Substitutions in a minibinder against a fungal AIG2-like protein

The target was a gamma-glutamylcyclotransferase AIG2-like domain-containing protein from Dothideomycetes.

Target sequence: MASYALSIAVFGDGEDPNHRSHWGFLTFMPGSSVGNLLQVQLLSLRGLVYQYEYLTGQPLDSQSCEGRVLLGYIDTSKYHQVVKIISEEPAPRNNRDRCQDWILECVIGLEAEELLPPGTSDWIQDIIGKPSKDVATAVGARWTPNRR

Starting binder sequence: SIEVEVVRFEGRLYAVVYADLDEGETYDELLDEIKDELRRQLEELGIIDENARLKVERYESGDSTYFVIRIYDEDGNLIVTALFEADEDFRR

Modelled complex:
Amino acid sequence: MASYALSIAVFGDGEDPNHRSHWGFLTFMPGSSVGNLLQVQLLSLRGLVYQYEYLTGQPLDSQSCEGRVLLGYIDTSKYHQVVKIISEEPAPRNNRDRCQDWILECVIGLEAEELLPPGTSDWIQDIIGKPSKDVATAVGARWTPNRR
Amino acid sequence: SIEVEVVRFEGRLYAVVYADLDEGETYDELLDEIKDELRRQLEELGIIDENARLKVERYESGDSTYFVIRIYDEDGNLIVTALFEADEDFRR
């Protein structure tokens, strides 16, 4: 049965605690070099206003990407449901929440619909705010580093 | 005048754009000026070269219109993302 890999792509090293890495969902067929990026794009720094976007044809190992964290696999028959749940999670606009907070809320929603294994949101919550190297250490085999 | 402030945020390079619509100026005219000024300033800083390609996206959120201008090299790598927020008057 064909399945999409669902991962969190991690952009930037996140070493400055005030400038966390950017996170986005990356969906791709295993073996492909491109995928879909489902993320909240910053619209305004002043208010931390973000907007959901769905980008196709995105390279898995883009220049600013440190690596990605595997969340699980999604049957192709359920892909639309996954995208719908992610797209309907309100993007941050409260001058406090950022992209990683939005990712966690999406993961909670996906887990509640049994589209991700139980406990996924718990360990995602534990890695919010960490530098990419500490994320990689914490998630172990789930991590795929950027090949560059 | 158009002011551009380059910052690094969340692992990405941003160019925050500040610009006002002049009387009699159309929306498209201002955006064209912004794109020209982005090229000029970012080339001068060595951030992009003359072959960079710009892609403009428009978003409506709350009472504001936002422009996200992604700037790519010839190989399709994103170099910098410019952000321009139009106020309520701009939406008229």
């Amino acid at each position: 049965m064909a399945s999409y890999a669902l991962s969190i792509a991690v952009f930037g090293d996140g070493e400055d605690p005030n400038h966390r890495s950017h996170w986005g969902f990356l969906t791709f067929m295993p073996g492909s070099s491109v995928g879909n990026l489902l993320q909240v794009q910053l619209l305004s720094l002043r208010g931390l206003v973000y907007q959901y976007e769905y980008l196709t044809g995105q390279p898995l190992d883009s220049q600013s990407c440190e690596g990605r964290v595997l969340l699980g696999y999604i049957d192709t028959s359920k892909y639309h449901q996954v995208v719908k749940i992610i797209s309907e999670e309100p993007a941050p606009r409260n001058n406090r929440d950022r992209c990683q907070d939005w990712i966690l809320e999406c993961v909670i929603g996906l887990e509640a619909e049994e589209l991700l294994p139980p406990g996924t949101s718990d360990w995602i919550q534990d890695i919010i705010g960490k530098p990419s190297k500490d994320v990689a250490t914490a998630v172990g085999a789930r991590w795929t580093p950027n090949r560059r | 005048s158009i002011e551009v402030e380059v910052v690094r945020f969340e692992g990405r390079l941003y160019a925050v754009v500040y610009a006002d619509l002049d009387e009699g100026e159309t929306y498209d005219e201002l955006l064209d000026e912004i794109k020209d000024e982005l090229r000029r300033q970012l080339e001068e800083l060595g951030i992009i070269d003359e072959n960079a390609r710009l892609k403009v996206e428009r978003y409506e959120s709350g009472d504001s219109t936002y422009f996200v201008i992604r700037i790519y090299d010839e190989d399709g790598n994103l170099i910098v993302t410019a952000l321009f927020e139009a106020d309520e008057d701009f939406r008229r």

All structures and effects on binding here came from prediction rather than measurement, so they are presumably reasonable guesses at best.

The first round made Tyr14His and Leu83Gln in the binder, and the variant was predicted to associate less readily than the template, meaning the best design so far, here the starting one. His14 still lay against the target's Leu42, as the tyrosine had. Leu83 had nestled against target Leu42 and Leu43, whereas glutamine left Leu42, touched Ser44 and hydrogen-bonded to the Leu45 backbone. That bond may have been poor compensation for hydrophobic contact, although His14 could also have contributed, and binder Arg12 and Glu85 lost hydrogen bonds too.

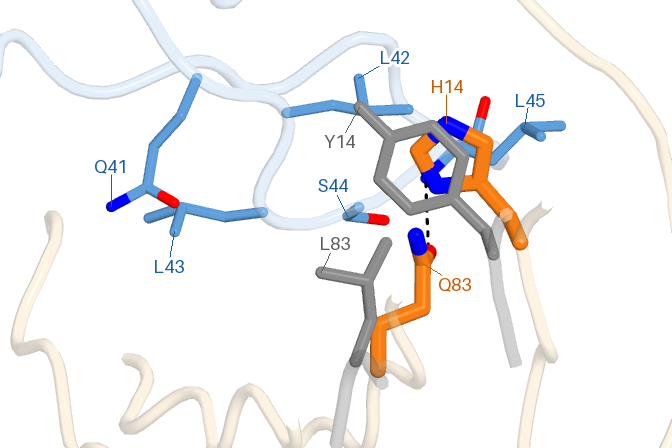
Leu83Gln and Tyr14His near target Leu42, Leu43, Ser44 and Leu45, with old side chains gray, new ones orange and target residues blue. In every panel, a dashed line is a polar contact in that particular model; a bond that most other predictions lack is treated as absent in the text.

With Leu78Val and Leu83Tyr, binding was expected to fall far below that of the template. Binder position 78, in a loop, had no steady contact with the target either way. Tyr83, on the fifth strand, behaved like the glutamine, giving up target Leu42 while reaching Ser44 and the Leu45 backbone. A large ring was apparently no replacement for leucine's compact, branched shape, though an effect of Val78 within the binder could not be excluded.

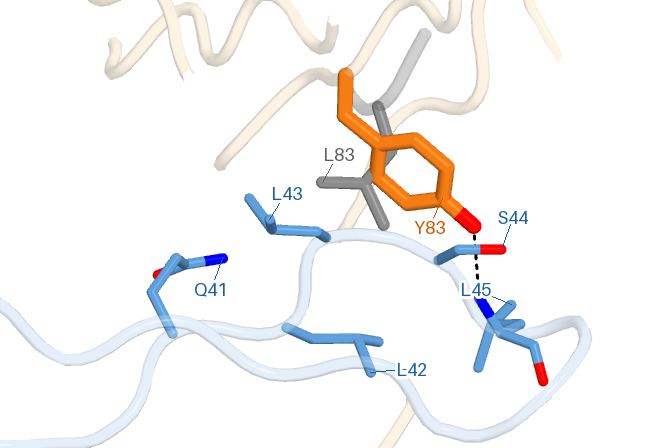
Leu83Tyr beside the target stretch from Gln41 to Leu45.

Once Phe9Ile and Glu10Pro were made, the modelled grip became much looser. Phe9, on the binder's first strand, had lain among target Leu42, Leu45, Leu48 and Arg98; isoleucine met only His19. Glu10, in the following loop, had formed a main-chain hydrogen bond with target His22 and another bond to Tyr50, while proline merely grazed Gly12 and Asp13. Proline lacks an amide hydrogen and restricts the backbone, so it may have displaced the loop, but the two losses could not be weighed separately.

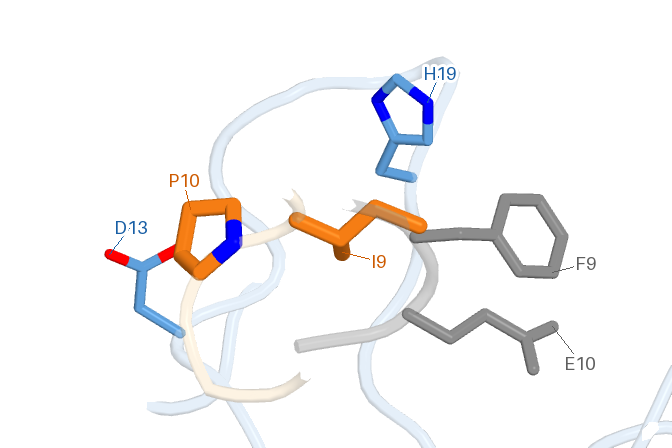
Glu10Pro and Phe9Ile near target Asp13 and His19, with the old binder laid onto the new pose.

Val7Ala with Glu10Leu seemed to leave predicted affinity much lower. The binder's Val7 had only brushed target Leu45, and alanine lost even that. Leu10 rested against target Arg20, His22 and Tyr50 but made neither of the glutamate's hydrogen bonds, and binder Arg12 lost its bond to His22. Simply filling this polar site was probably not enough.

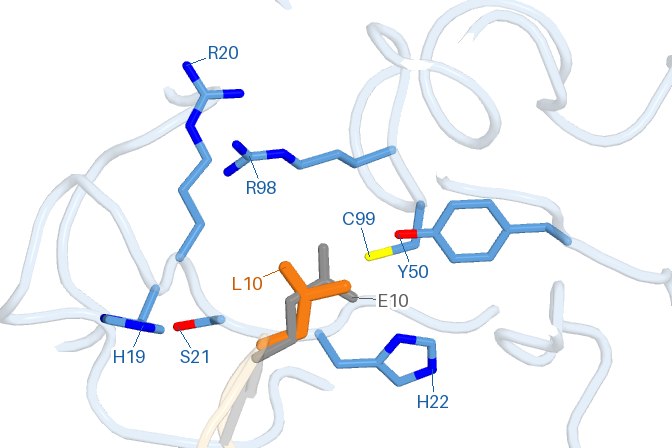
Glu10Leu among target Arg20, His22, Tyr50 and Arg98.

Following Asn77His and Leu83Lys, the binder was predicted to bind far more weakly. Asn77, in a binder loop, had just skimmed target Gln63. The variant could not be placed reliably on the target, so there were no new contacts to interpret. A charge facing target Leu42 and Leu43 would plausibly be costly, but that was an inference from chemistry alone.

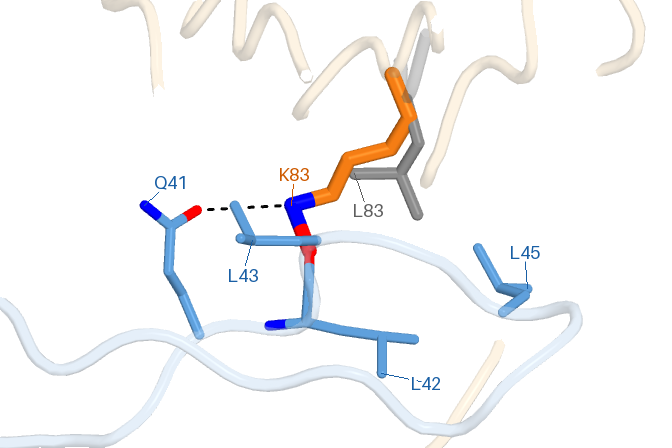
Leu83Lys with target Gln41, Leu42, Leu43 and Leu45.

The Glu10His and Arg70Lys variant lost affinity in the prediction. His10 kept the main-chain bond to target His22, bonded to the Arg20 backbone and touched Arg98, but missed Tyr50. Lys70, on the binder's fourth strand, preserved the arginine's hydrogen bond to target Gln41 and its salt bridge with Glu53. Binder Glu57 and Tyr59 also reached Gln41, leaving Glu57 near the like-charged Glu53. The missing Tyr50 bond was a plausible cause, since every replacement of Glu10 had forfeited it.

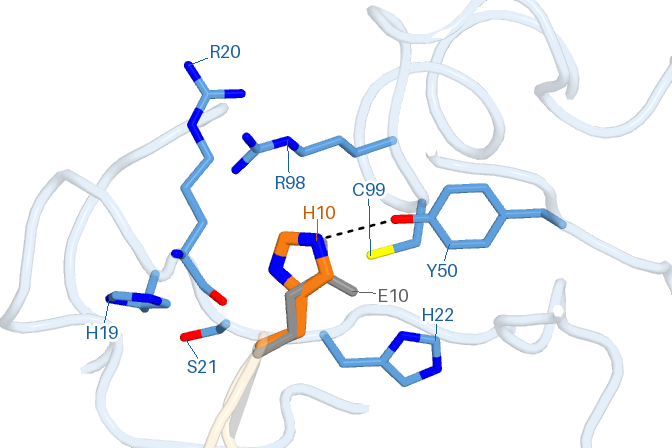
Glu10His among target Arg20, His22, Tyr50 and Arg98.

Gly62Asp and Glu85Thr gave a variant predicted to associate about as readily as the template, and neither was kept. The binder's loop residue Gly62 had scarcely reached target Arg93, and aspartate found no lasting partner. Thr85, on the fifth strand, lost the glutamate's hydrogen bond to target Ser44 and salt bridge with Arg46, while binder Phe9 slipped off Leu48. Those polar links looked dispensable, perhaps because water competes well for such groups.

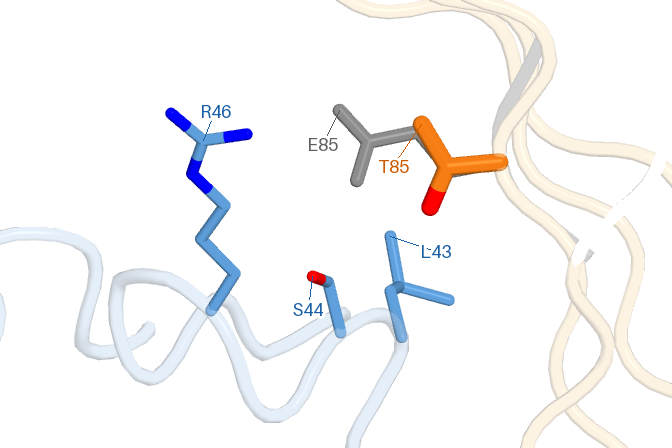
Glu85Thr near target Leu43, Ser44 and Arg46.

With Tyr59Ser and Asn77Thr, binding was expected to stay roughly level, and the template remained unchanged. Tyr59, on the binder's third strand, had leaned on target Leu43 and Gln51 and hydrogen-bonded to Glu53. Serine still touched Leu43 and bonded to Gln51 instead, which may have offset losing the ring. Binder Thr77 was as marginal against target Gln63 as the asparagine had been.

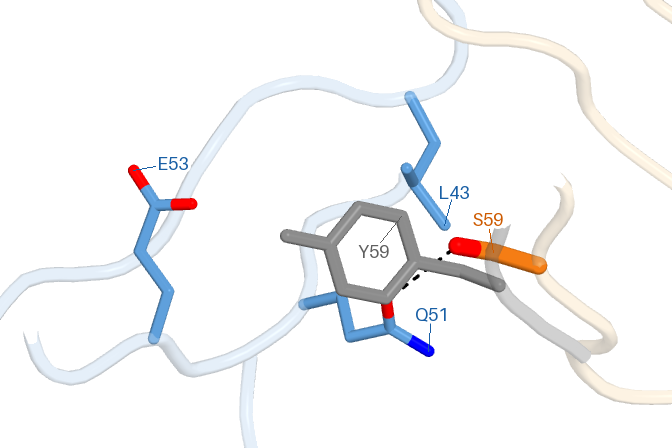
Tyr59Ser beside target Leu43, Gln51 and Glu53.

Once Arg12Phe and Thr65Val were made, the binder was predicted to grip more tightly, and this variant became the template. Arg12, on the binder's second strand, had hydrogen-bonded to target His22 and Gln39. Phenylalanine gave up those bonds but stayed against His22 and added contacts with target Phe11 and Ser64. A ring beside two other rings can bury surface without the cost of stripping water from a charge. That made Phe12 the likelier source of the gain, although Val65, which like the threonine had no steady target contact, might have helped by favoring its strand.

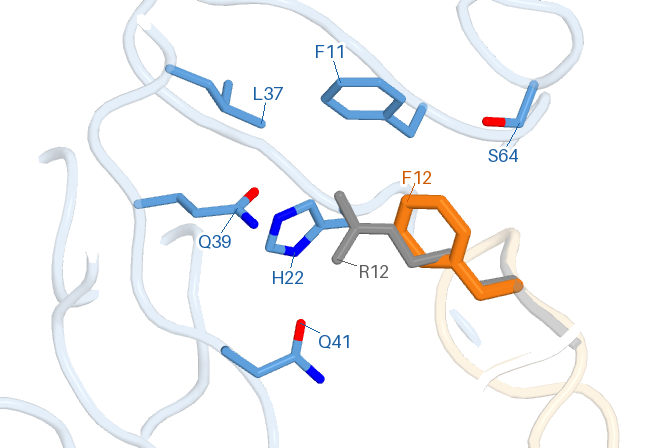
Arg12Phe with target Phe11, His22, Gln39 and Ser64.

Phe12Ser with Leu83Asn appeared to leave computed affinity far below that of the new template. Ser12 lost all of the ring's contacts, and Asn83 held target Leu43 but not Leu42. New contacts from binder Val16 and Tyr18 to target Leu45 and Arg46 evidently did not compensate. Both substitutions removed hydrophobic surface, and either could have been responsible.

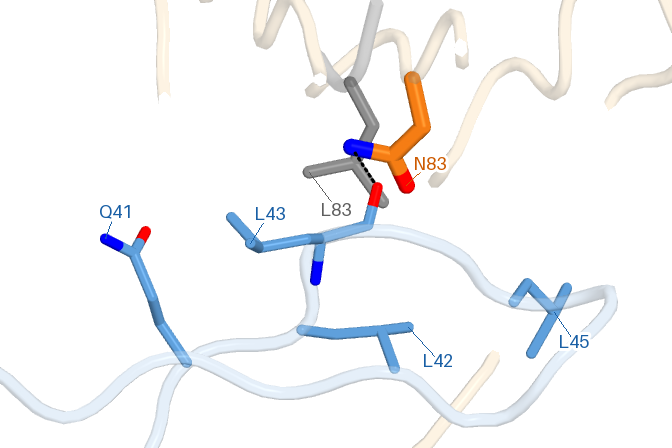
Leu83Asn with target Gln41, Leu42, Leu43 and Leu45.

Following Phe12Asp and Tyr66Leu, modelled binding was much weaker. Asp12 made only glancing contact with target His22 and none with Phe11, as might be expected of a short, charged side chain replacing a ring. Tyr66, on the binder's fourth strand, had covered target Leu43 and Ser44, whereas leucine reached only Leu43. The penalty could not be divided between them.

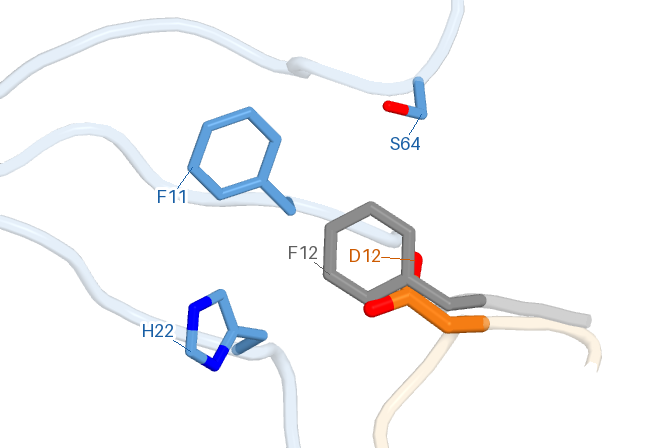
Phe12Asp near target Phe11, His22 and Ser64.

The Gly11Phe and Tyr66Leu variant was predicted to lose a great deal of affinity. Where the binder's loop glycine had made only light contacts, the new ring pressed against target Phe11, Gly12, His22 and Ser64, and its main chain bonded to Arg20. However, binder Phe12 lost target Phe11, and Leu66 again missed Ser44. The added ring may have competed with its neighbor or strained a turn suited to glycine, but Leu66 was an equally possible cause.

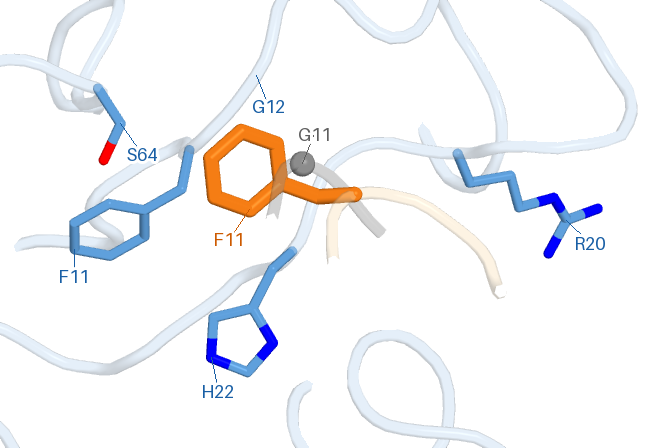
Gly11Phe among target Phe11, Gly12, Arg20, His22 and Ser64.

Glu10Asn with Tyr66Leu gave a variant expected to associate far less readily than the template. Asn10 touched target His19 and hydrogen-bonded to Arg98 and the Arg20 backbone, abandoning His22 and Tyr50. Polarity alone did not seem sufficient there; the glutamate's reach and charge may have mattered. Leu66 once more contacted only target Leu43, and it had now appeared in three large losses without ever being tested alone.

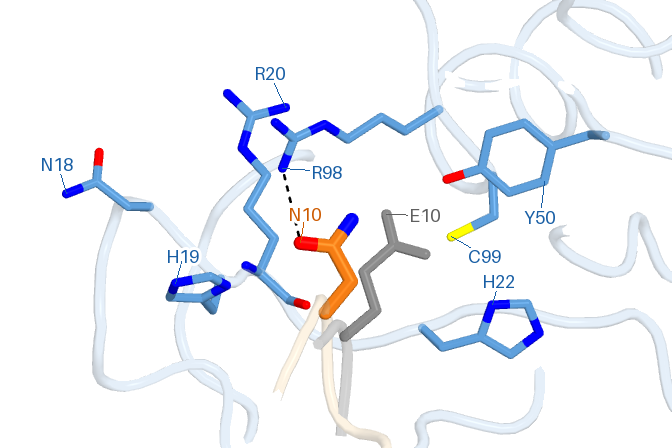
Glu10Asn with target His19, Arg20, His22, Tyr50 and Arg98.

With Arg8Tyr and Arg70Lys, predicted binding stayed about level, and the pair was not carried forward. Tyr8, on the binder's first strand, made a main-chain hydrogen bond to target His19, which the arginine had only brushed. Lys70 again kept target Gln41 and Glu53. Binder Glu57 and Tyr59 gained bonds to Gln41, while Tyr59 lost Glu53 and binder Val68 lost Gln41. The polar network seemed able to swap partners at little net cost.

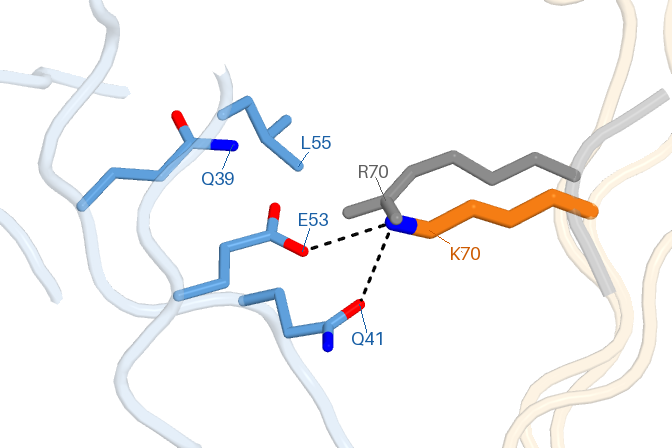
Arg70Lys near target Gln39, Gln41, Glu53 and Leu55.

Once Arg70Gln and Leu83Trp were made, the predicted grip was far looser. No dependable binding arrangement emerged, so contacts could not explain the result. Glutamine could not have formed the salt bridge with target Glu53, and tryptophan may have been too bulky beside target Leu42 and Leu43, but both ideas remained conjecture.

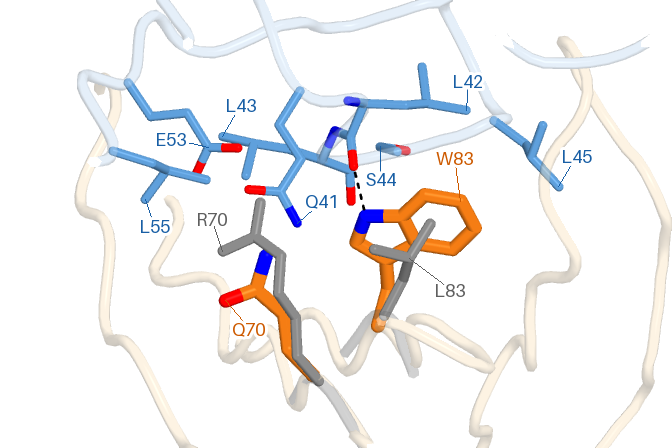
Leu83Trp and Arg70Gln with target Gln41, Leu42, Leu43 and Glu53.

Ser61Ile with Arg70Lys seemed to leave predicted affinity higher, and both were kept. Ser61, on the binder's third strand, had hydrogen-bonded to target Arg93; isoleucine lay against that residue instead. Arginine has a hydrocarbon stem that can support such contact, and a β-branched residue also suits a strand. Lys70 retained the salt bridge with target Glu53, while binder Glu57 and Tyr59 took over bonding to Gln41. Because Lys70 had brought no gain in its earlier pairings, Ile61 was the likelier contributor, though it was never isolated.

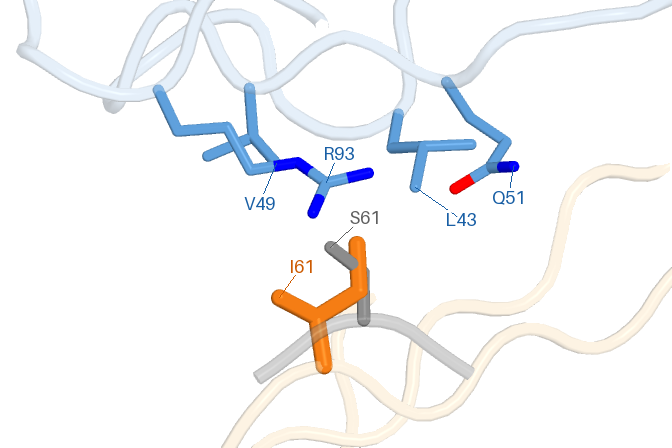
Ser61Ile with target Leu43, Val49, Gln51 and Arg93.

That variant was the best design overall. It carried Arg12Phe, Ser61Ile, Thr65Val and Arg70Lys, was predicted to bind better than the starting design, and had a confidently modelled interface.

Final binder sequence: SIEVEVVRFEGFLYAVVYADLDEGETYDELLDEIKDELRRQLEELGIIDENARLKVERYEIGDSVYFVIKIYDEDGNLIVTALFEADEDFRR

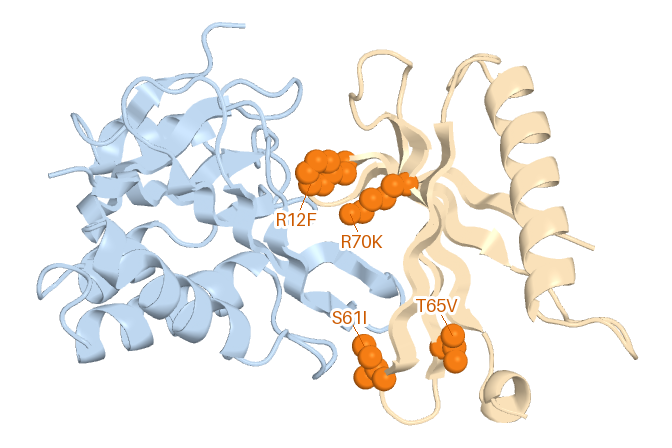
The whole final complex, with the target pale blue, the binder pale orange and side chains that differ from the start shown as orange spheres.

Allowing that every substitution came paired with another, the predictions favored hydrophobic cover for the target's Leu42 and Leu43, supplied chiefly by binder Phe9, Tyr14, Tyr66 and Leu83, with Phe9 extending to target Leu45 and Leu48. They also favored an aromatic ring at binder position 12 against target Phe11 and His22, and a branched hydrophobic side chain at 61 against target Arg93. The polar residues worth keeping were glutamate at binder position 10, bonded to target Tyr50, and a positive charge at 70 facing target Glu53, while positions 59 and 85 appeared more forgiving.

The changes to avoid, on these predictions, were polar, charged or bulky replacements for Leu83, small polar residues at 12, and any of the tested replacements for Glu10. Shrinking Phe9 or Tyr66 and putting a ring at Gly11 also looked risky. Extra hydrogen bonds were not enough to rescue designs that had given up these contacts.